The starting design is a nanobody (VHH) modelled against a polyketide cyclase from Bacteroidota.

Target sequence: MKKIETSITIEASAEQVWQVLTDFKAYPLWSPTIKHFERQPIEGKRCAVILENPDGFKIKMNPRFLCIDPNRELRWKGELLIPGIFDGEHYFILEQVGEGKVRLIQGELFSGLLIPFCKKLLLTTNHGFELFNKAIKQYVEQKD

Starting nanobody: EVQLVESGGGLVQAGGSLRLSCVASGITVSHHLIAWYRQPPGNERDWVATIMYDVTDYADSVKGRFTVSRDNAKNTLYLQMNSLEPEDTATYYCWDAASIIWGQGTLVTVSS

Folding the sequences together gives this model.
């Protein structure tokens, strides 16, 4: 299992960040990496997600949404090919760090037989998370 | 529009070799996870091989005999099949994980 985790501090309330994070139809307007949700995500249900990393790597996943906990956590997990070959669990966590400030944590747990051999995937995904974090910060803060 | 077009199938004697091609359009194959599958007559599709970046993986039944490669300039994947056995008789497909598109398939028949 491999883990990537990044964070960024956003000058906004957890509710303000959560509203942007869960406005799933608006992602194409601001997100450089998470491009499309096929339908409205619902906890316990699957929803296809289209992802693109900075190096151009593209994939369509059909994850199950594990947690949609307002102002706190958004989490999903999906498999590709045969289960155990290529699995990903993606999460966002909001932590209040002061008045008008929230830390956005974005991470991915990669597992499966292919993952130990894919250093390039891990690096481009980490870079993609950094770009996403900057984009959502700018988008949220400019709306204030 | 995404299209995958397999070719190179045919009749070959046991012990022989064959190279299949999968020509892609509408995608850049070096940026995708692409897999080869095969469907033996009267059976379901079975996974054969996968390529993602510079990493490949194979089903146990073909390890050491089949090799996946990629020509980025031609946007084409290849499946080199050596030491073919009658059990390798199947229609072979390529599949793209980003678009969820299959090619039309190419038939390989291995005679004894």
């Amino acid at each position: 299992m491999k883990k990537i985790e990044t964070s960024i501090t956003i000058e906004a309330s957890a509710e303000q960040v959560w509203q942007v994070l869960t406005d799933f139809k608006a992602y194409p307007l601001w997100s450089p990496t998470i491009k499309h949700f096929e339908r409205q995500p619902i906890e316990g249900k699957r929803c296809a997600v289209i992802l693109e990393n900075p190096d151009g790597f593209k994939i369509k996943m059909n994850p199950r949404f594990l947690c949609i906990d307002p102002n706190r956590e958004l989490r999903w997990k999906g498999e590709l090919l045969i289960p155990g070959i290529f699995d990903g669990e993606h999460y966002f966590i909001l932590e209040q760090v002061g008045e008008g400030k929230v830390r956005l944590i974005q991470g991915e747990l990669f597992s499966g037989l292919l993952i130990p051999f894919c250093k390039k995937l891990l690096l481009t995904t980490n870079h993609g998370f950094e770009l996403f974090n900057k984009a959502i910060k700018q988008y949220v803060e400019q709306k204030d | 529009e995404v299209q995958l077009v397999e070719s190179g199938g045919g009749l070959v004697q046991a012990g022989g070799s064959l190279r299949l091609s999968c020509v892609a359009s509408g995608i850049t194959v070096s940026h995708h996870l692409i897999a080869w599958y095969r469907q033996p007559p009267g059976n379901e599709r079975d996974w054969v091989a996968t390529i993602m970046y510079d990493v490949t993986d194979y089903a146990d039944s073909v390890k050491g005999r089949f090799t996946v490669s990629r020509d980025n300039a031609k946007n084409t994947l290849y499946l080199q099949m050596n030491s073919l056995e009658p059990e390798d008789t199947a229609t072979y497909y390529c599949w793209d994980a980003a678009s969820i598109i299959w090619g039309q398939g190419t038939l390989v028949t291995v005679s004894s």

Residues are numbered sequentially along each chain, not by an antibody scheme. In the binder's CDR1, His31 lies along target Asp55, Gly56 and Lys58, while binder Leu33 meets target Leu80 and Leu81. In CDR2, Met52, Tyr53 and Val55 cover a largely hydrophobic surface that includes target Phe57, Phe86, Phe117 and Leu121. CDR3 rests against target Lys58, Lys60, Leu80 and Leu81.

All structures and effects on binding here are computed, not measured. Each variant is built on, and compared with, the best design so far, called the baseline.

## Variant 1

What does the CDR1 replacement Ala35Val do?

Predicted binding is weaker. Binder Ala35 only grazes target Leu81, and with valine the complex cannot be modelled reliably. There may be too little room for a branched side chain. The starting design remains the baseline.

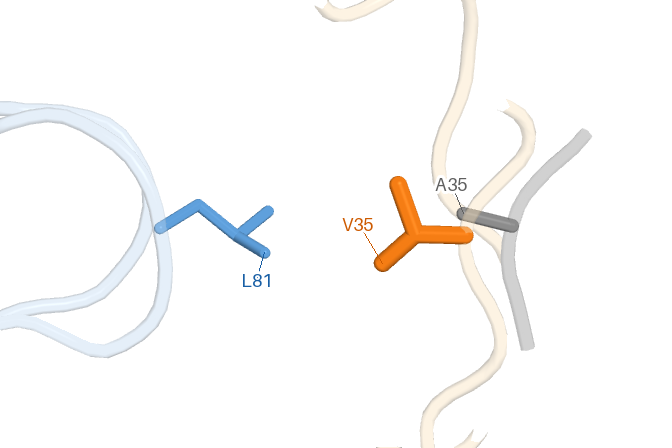
Ala35Val near target Leu81, with the old side chain gray, the new one orange and target residues blue. The close-ups each come from a single predicted structure, whose polar contacts are dashed; the text goes by what most predictions agree on, which may be fewer bonds.

## Variant 2

How does Tyr53Gln in CDR2 fare?

Predicted affinity decreases sharply. Binder Tyr53 hydrogen-bonds to target Asp55 and lies against target Phe57, Lys120 and Leu121, whereas the variant finds no dependable placement. Glutamine can still form hydrogen bonds, so the missing aromatic surface is a likely cause. Tyrosine stays.

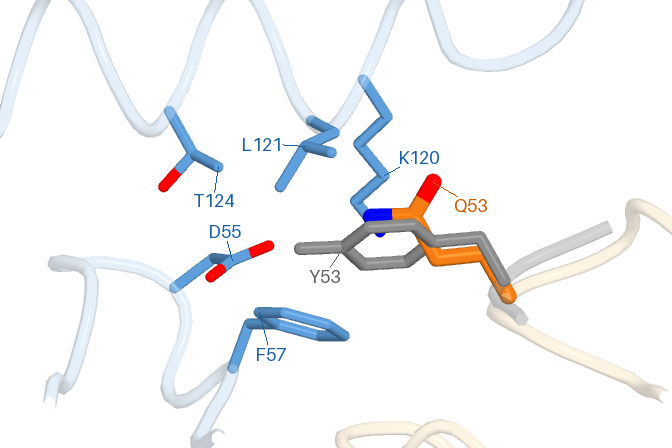
Tyr53Gln laid onto the baseline pose, with target Asp55, Phe57, Lys120 and Leu121.

## Variant 3

And Tyr53Asn at the same position?

This variant is predicted to bind far more weakly, and its position on the target is uncertain. Asparagine is shorter than glutamine and probably cannot span target Asp55 and the hydrophobic surface beside it as tyrosine does. The baseline is unchanged.

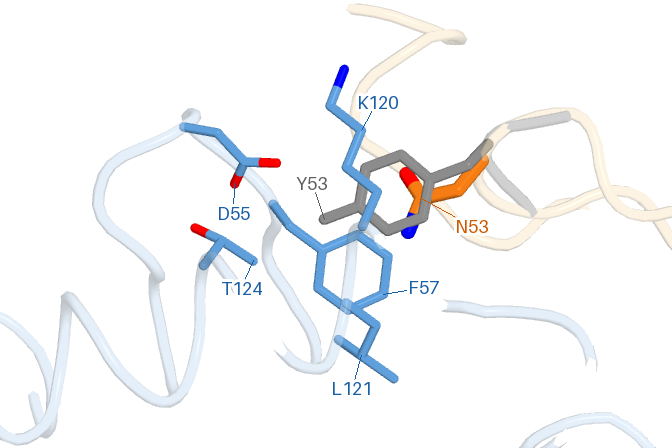
Tyr53Asn superimposed on the baseline pose, with target Asp55, Phe57, Lys120 and Leu121.

## Variant 4

What follows from Leu33Ile + Asp57Ala?

Predicted binding is stronger, and both replacements enter the baseline. Binder residue 33 keeps target Leu80 but trades target Leu81 for Phe57 and Phe86. Binder Ala57 touches target Leu113 as well as Leu114, which the aspartate already met. Nearby, binder Val55 gains target Leu114, while binder Tyr53 loses its packing against target Asp55. Isoleucine may fit the aromatic patch better, and removing a charge beside leucines may ease burial, but their contributions cannot be separated.

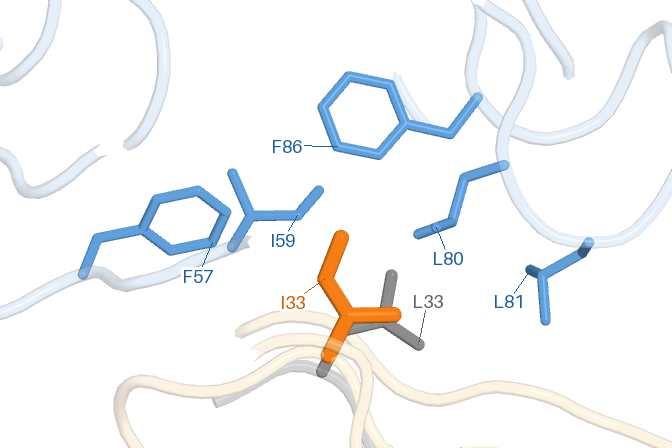
Leu33Ile among target Phe57, Ile59, Leu80, Leu81 and Phe86.

## Variant 5

How does His31Asn in CDR1 compare?

Predicted affinity is about the same, so histidine stays. Asparagine gives up the hydrogen bond to the backbone of target Asp55 but retains contact with target Gly56 and the main-chain hydrogen bond with target Lys58. The lost bond seems to contribute little.

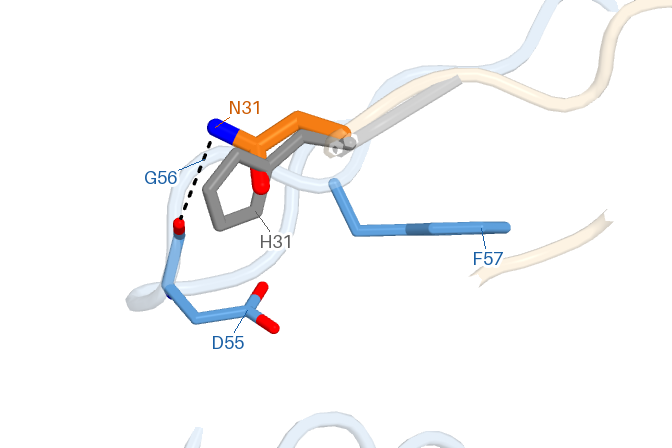
His31Asn beside target Asp55, Gly56 and Phe57.

## Variant 6

What happens one residue along, with His32Met?

Predicted binding is much weaker, and the variant is set aside. In the baseline, binder His32 leans on target Lys58; with methionine, no reliable arrangement emerges. The polar ring may suit that lysine, or support CDR1, better than a flexible nonpolar chain.

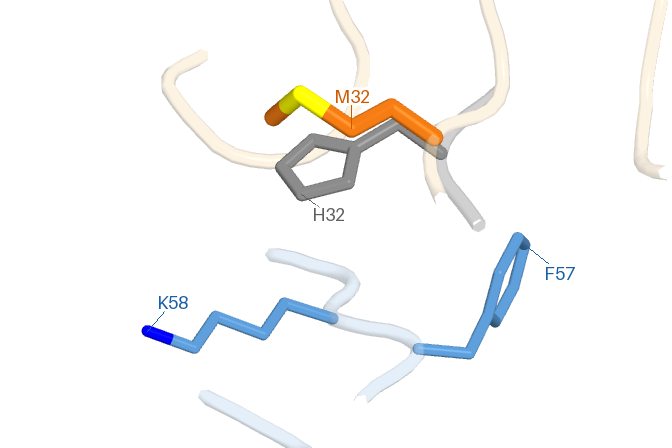
His32Met near target Phe57 and Lys58.

## Variant 7

What is the effect of Asp54Trp in CDR2?

Predicted affinity decreases greatly, so aspartate is retained. Binder Asp54 only brushes target Lys120, and the variant cannot be placed with confidence. So faint a contact does not explain the loss, though charge attraction or the shape of the CDR2 turn could matter.

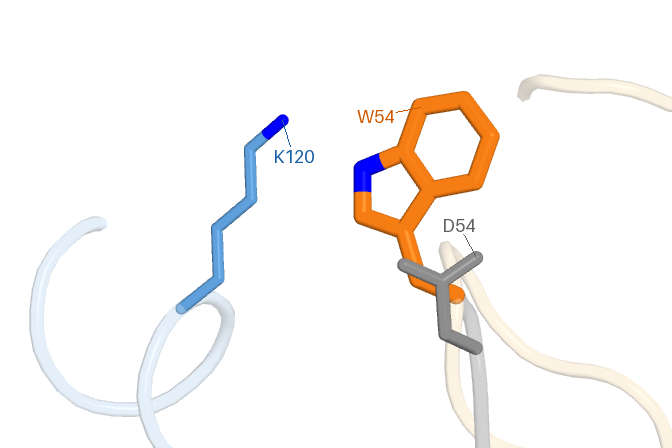
Asp54Trp near target Lys120.

## Variant 8

How does the binder respond to His31Leu?

It is predicted to bind more tightly, and Leu31 joins the baseline. Histidine's hydrogen bond to the backbone of target Asp55 gives way to packing against target Asp55 and Phe57. Contact with target Gly56 and the main-chain bond to target Lys58 persist. Nonpolar coverage appears more useful here than a polar bond that must compete with water.

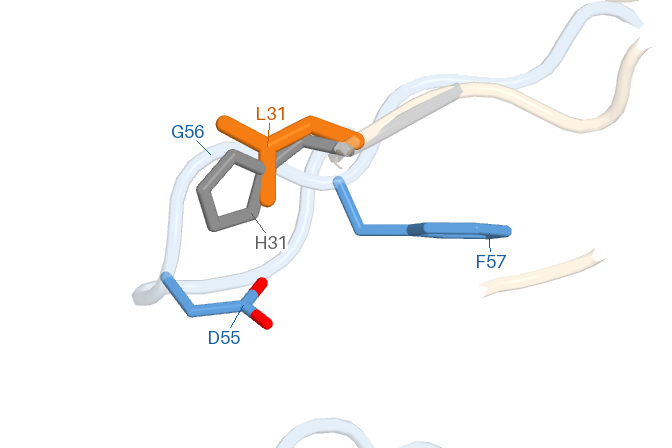
His31Leu beside target Asp55, Gly56 and Phe57.

## Variant 9

What comes of Leu31Asn + Thr56Leu?

Predicted binding is far weaker, and neither replacement is kept. In the baseline, binder Leu31 covers target Asp55 through Phe57, and binder Thr56 just reaches target Leu114. The variant yields no trustworthy complex, and the loss cannot be assigned to either change alone.

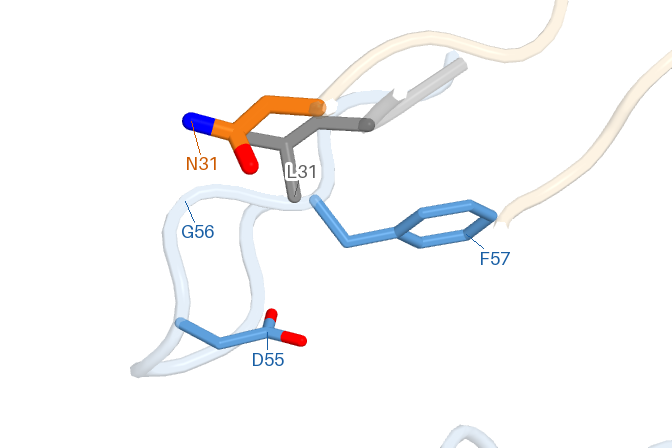
Leu31Asn with target Asp55, Gly56 and Phe57.

## Variant 10

What does Ala97Asn do in CDR3?

Predicted affinity increases, and Asn97 is carried forward. Alanine touches target Leu80 and shares a main-chain hydrogen bond with target Lys60. Asparagine instead lies against that lysine and bonds to its backbone through the side chain, an amide being well suited to exposed peptide groups.

Contacts shift elsewhere too, so the benefit may not be purely local. Binder Tyr53 gains a hydrogen bond to target Asn53 and packing against target Asp55, and binder Ala57 settles against target Leu114. Binder Ile33, Tyr37 and Met52 lose target Phe86, Leu81 and Leu114, respectively.

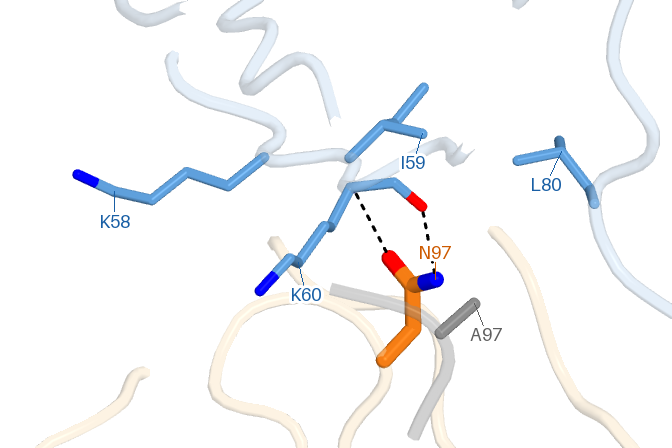
Ala97Asn with target Lys58, Ile59, Lys60 and Leu80.

## Variant 11

How does Tyr53Pro + Asn97Arg turn out?

It is predicted to bind much more weakly, leaving the baseline in place. The nanobody sits differently: its Pro53 meets target Gln138, and its Arg97 touches and hydrogen-bonds to target Tyr139. Both positions lose their former partners, and the new contacts apparently do not compensate.

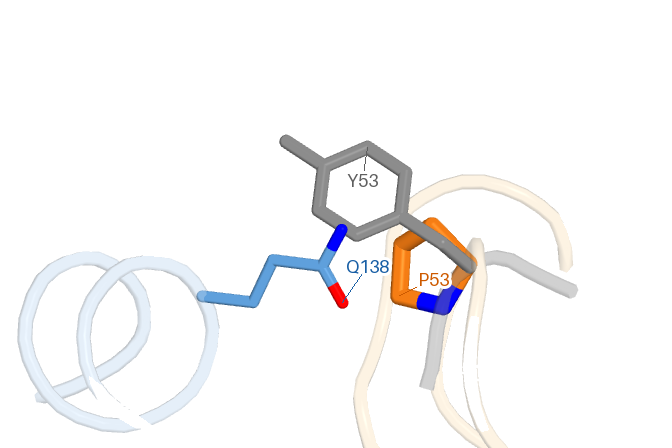
Tyr53Pro near target Gln138, with the baseline binder laid onto the new pose.

## Variant 12

What does Leu31Asn do by itself?

Predicted binding is weaker, so leucine stays. Both residues touch target Gly56 and Phe57 and keep the main-chain bond with target Lys58, so the contacts alone do not explain the difference. A polar amide may simply be more costly to shield from water.

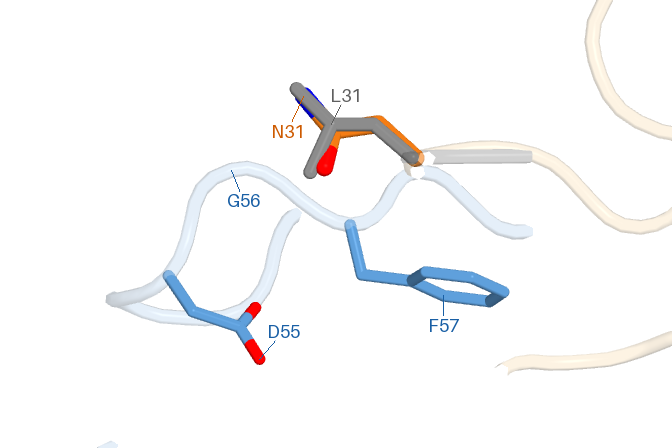
Leu31Asn beside target Asp55, Gly56 and Phe57.

## Variant 13

Where does Ser30Glu + Leu31Lys land?

Predicted affinity is essentially unchanged, and the baseline stands. Binder residue 30 only skims target Phe57 in either form. Binder Lys31 loses target Phe57, keeps target Gly56 and Lys58, and adds a hydrogen bond to the backbone of target Asp55. That bond and lysine's long hydrocarbon stem may substitute for leucine, though binder Glu30 could also contribute.

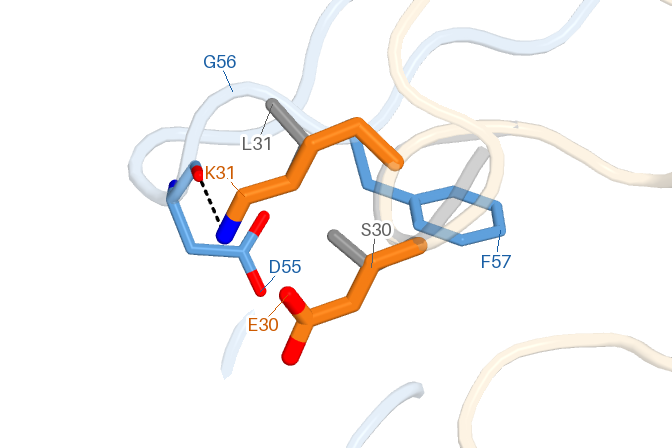
Ser30Glu + Leu31Lys with target Asp55, Gly56 and Phe57.

## Variant 14

What results from Leu31His + Tyr53Gln?

Predicted affinity decreases, and the pair is dropped. Binder His31 lacks leucine's contact with target Phe57. Binder Gln53 still bonds to target Asp55 and touches target Phe57 and Leu121, but loses the bond to target Asn53 and the packing against target Asp55 and Lys120. The earlier single replacements suggest that both changes carry a cost.

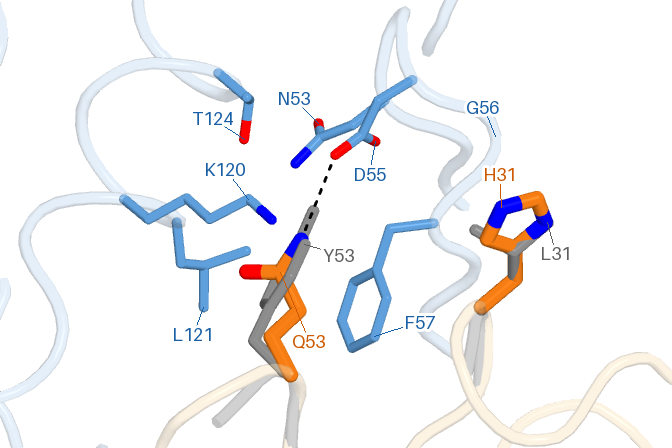
Leu31His + Tyr53Gln with target Asn53, Asp55, Gly56, Phe57, Lys120 and Leu121.

## Variant 15

How does Met52Tyr in CDR2 fare?

The variant is predicted to bind more weakly, so methionine remains. Binder Met52 nestles among target Phe57, Phe86 and Leu121, whereas tyrosine meets target Ile85 and Pro116 instead. Binder Val55 also loses target Leu114. A flexible chain probably fits this hydrophobic cluster better than a rigid ring.

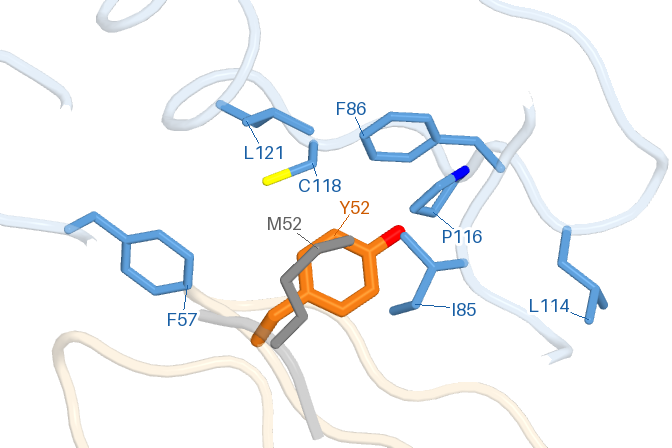
Met52Tyr among target Phe57, Ile85, Phe86, Leu114, Pro116 and Leu121.

## Variant 16

What happens with Leu31Asp?

Predicted binding is weaker, and Leu31 is retained. Aspartate preserves the contact with target Gly56 and the main-chain bond with target Lys58 but loses target Phe57. Its short, charged side chain offers little nonpolar surface and may be repelled by target Asp55.

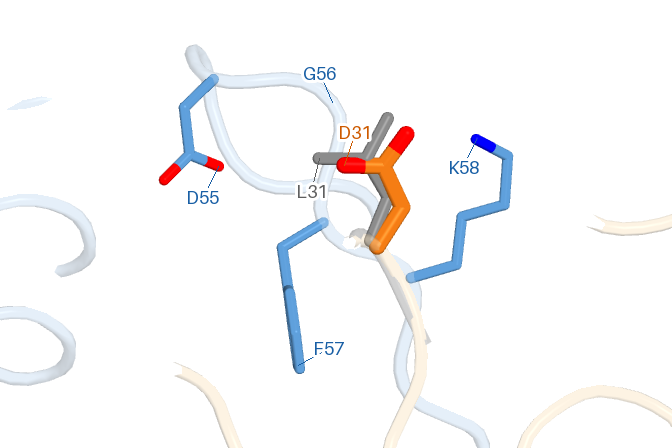
Leu31Asp beside target Asp55, Gly56, Phe57 and Lys58.

## Variant 17

What is the effect of Ser99Thr in CDR3?

Predicted binding stays about level, and serine is kept. Neither residue makes a consistent contact with the target, so the added methyl group probably has nothing to engage.

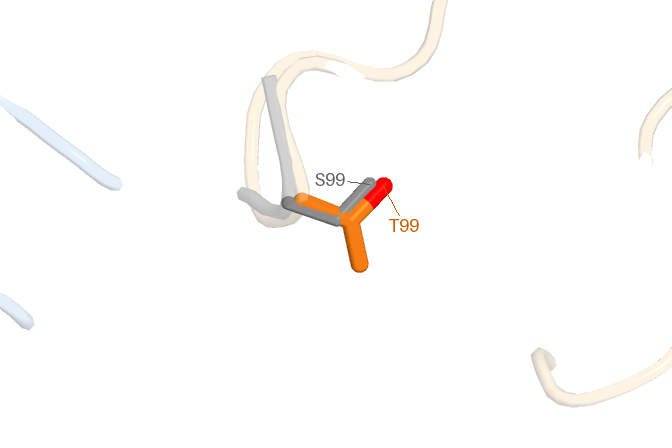
Ser99Thr, with no target residue close enough to be drawn.

## The resulting design

The best design overall carries His31Leu + Leu33Ile + Asp57Ala + Ala97Asn. It is predicted to bind far more tightly than the starting design, and its interface is modelled with confidence.

Final nanobody: EVQLVESGGGLVQAGGSLRLSCVASGITVSLHIIAWYRQPPGNERDWVATIMYDVTAYADSVKGRFTVSRDNAKNTLYLQMNSLEPEDTATYYCWDNASIIWGQGTLVTVSS

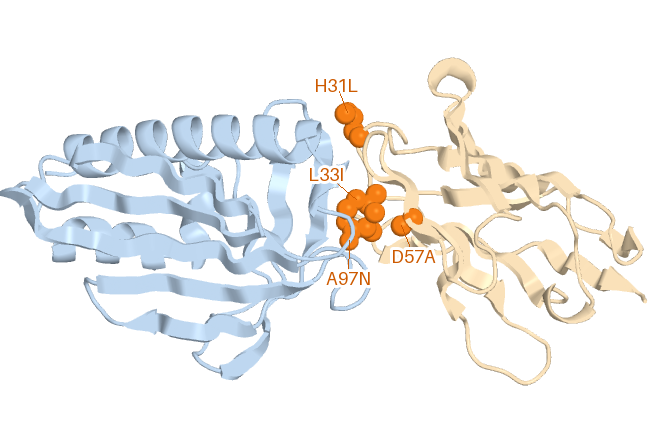
The final complex, with the target pale blue, the binder pale orange and side chains that differ from the start as orange spheres.

## What the target wants

The predictions favor close hydrophobic packing around target Phe57, with hydrogen bonds at its margins. In CDR2, that means a flexible methionine at binder position 52 and a tyrosine at 53, which covers target Phe57 and Leu121 while bonding to target Asn53 and Asp55. Binder Val55 and Ala57 extend the nonpolar surface toward target Leu114.

In CDR1, they favor a side chain with substantial hydrocarbon surface at position 31, such as leucine, over histidine, asparagine or aspartate, while the main chain pairs with target Lys58. Binder Ile33 meets target Phe57, Ile59 and Leu80, although its predicted benefit is seen only together with binder Ala57. In CDR3, Asn97 supplies an amide for the backbone of target Lys60, while binder Ala98 and Ile100 rest on target Lys58 and Lys60.

The predictions argue against trading the binder's Tyr53 for an amide side chain, and against tyrosine at binder position 52, methionine at 32, valine at 35 or tryptophan at 54. Those last two positions hardly touch the target, so light contact is no assurance that a residue can be freely replaced.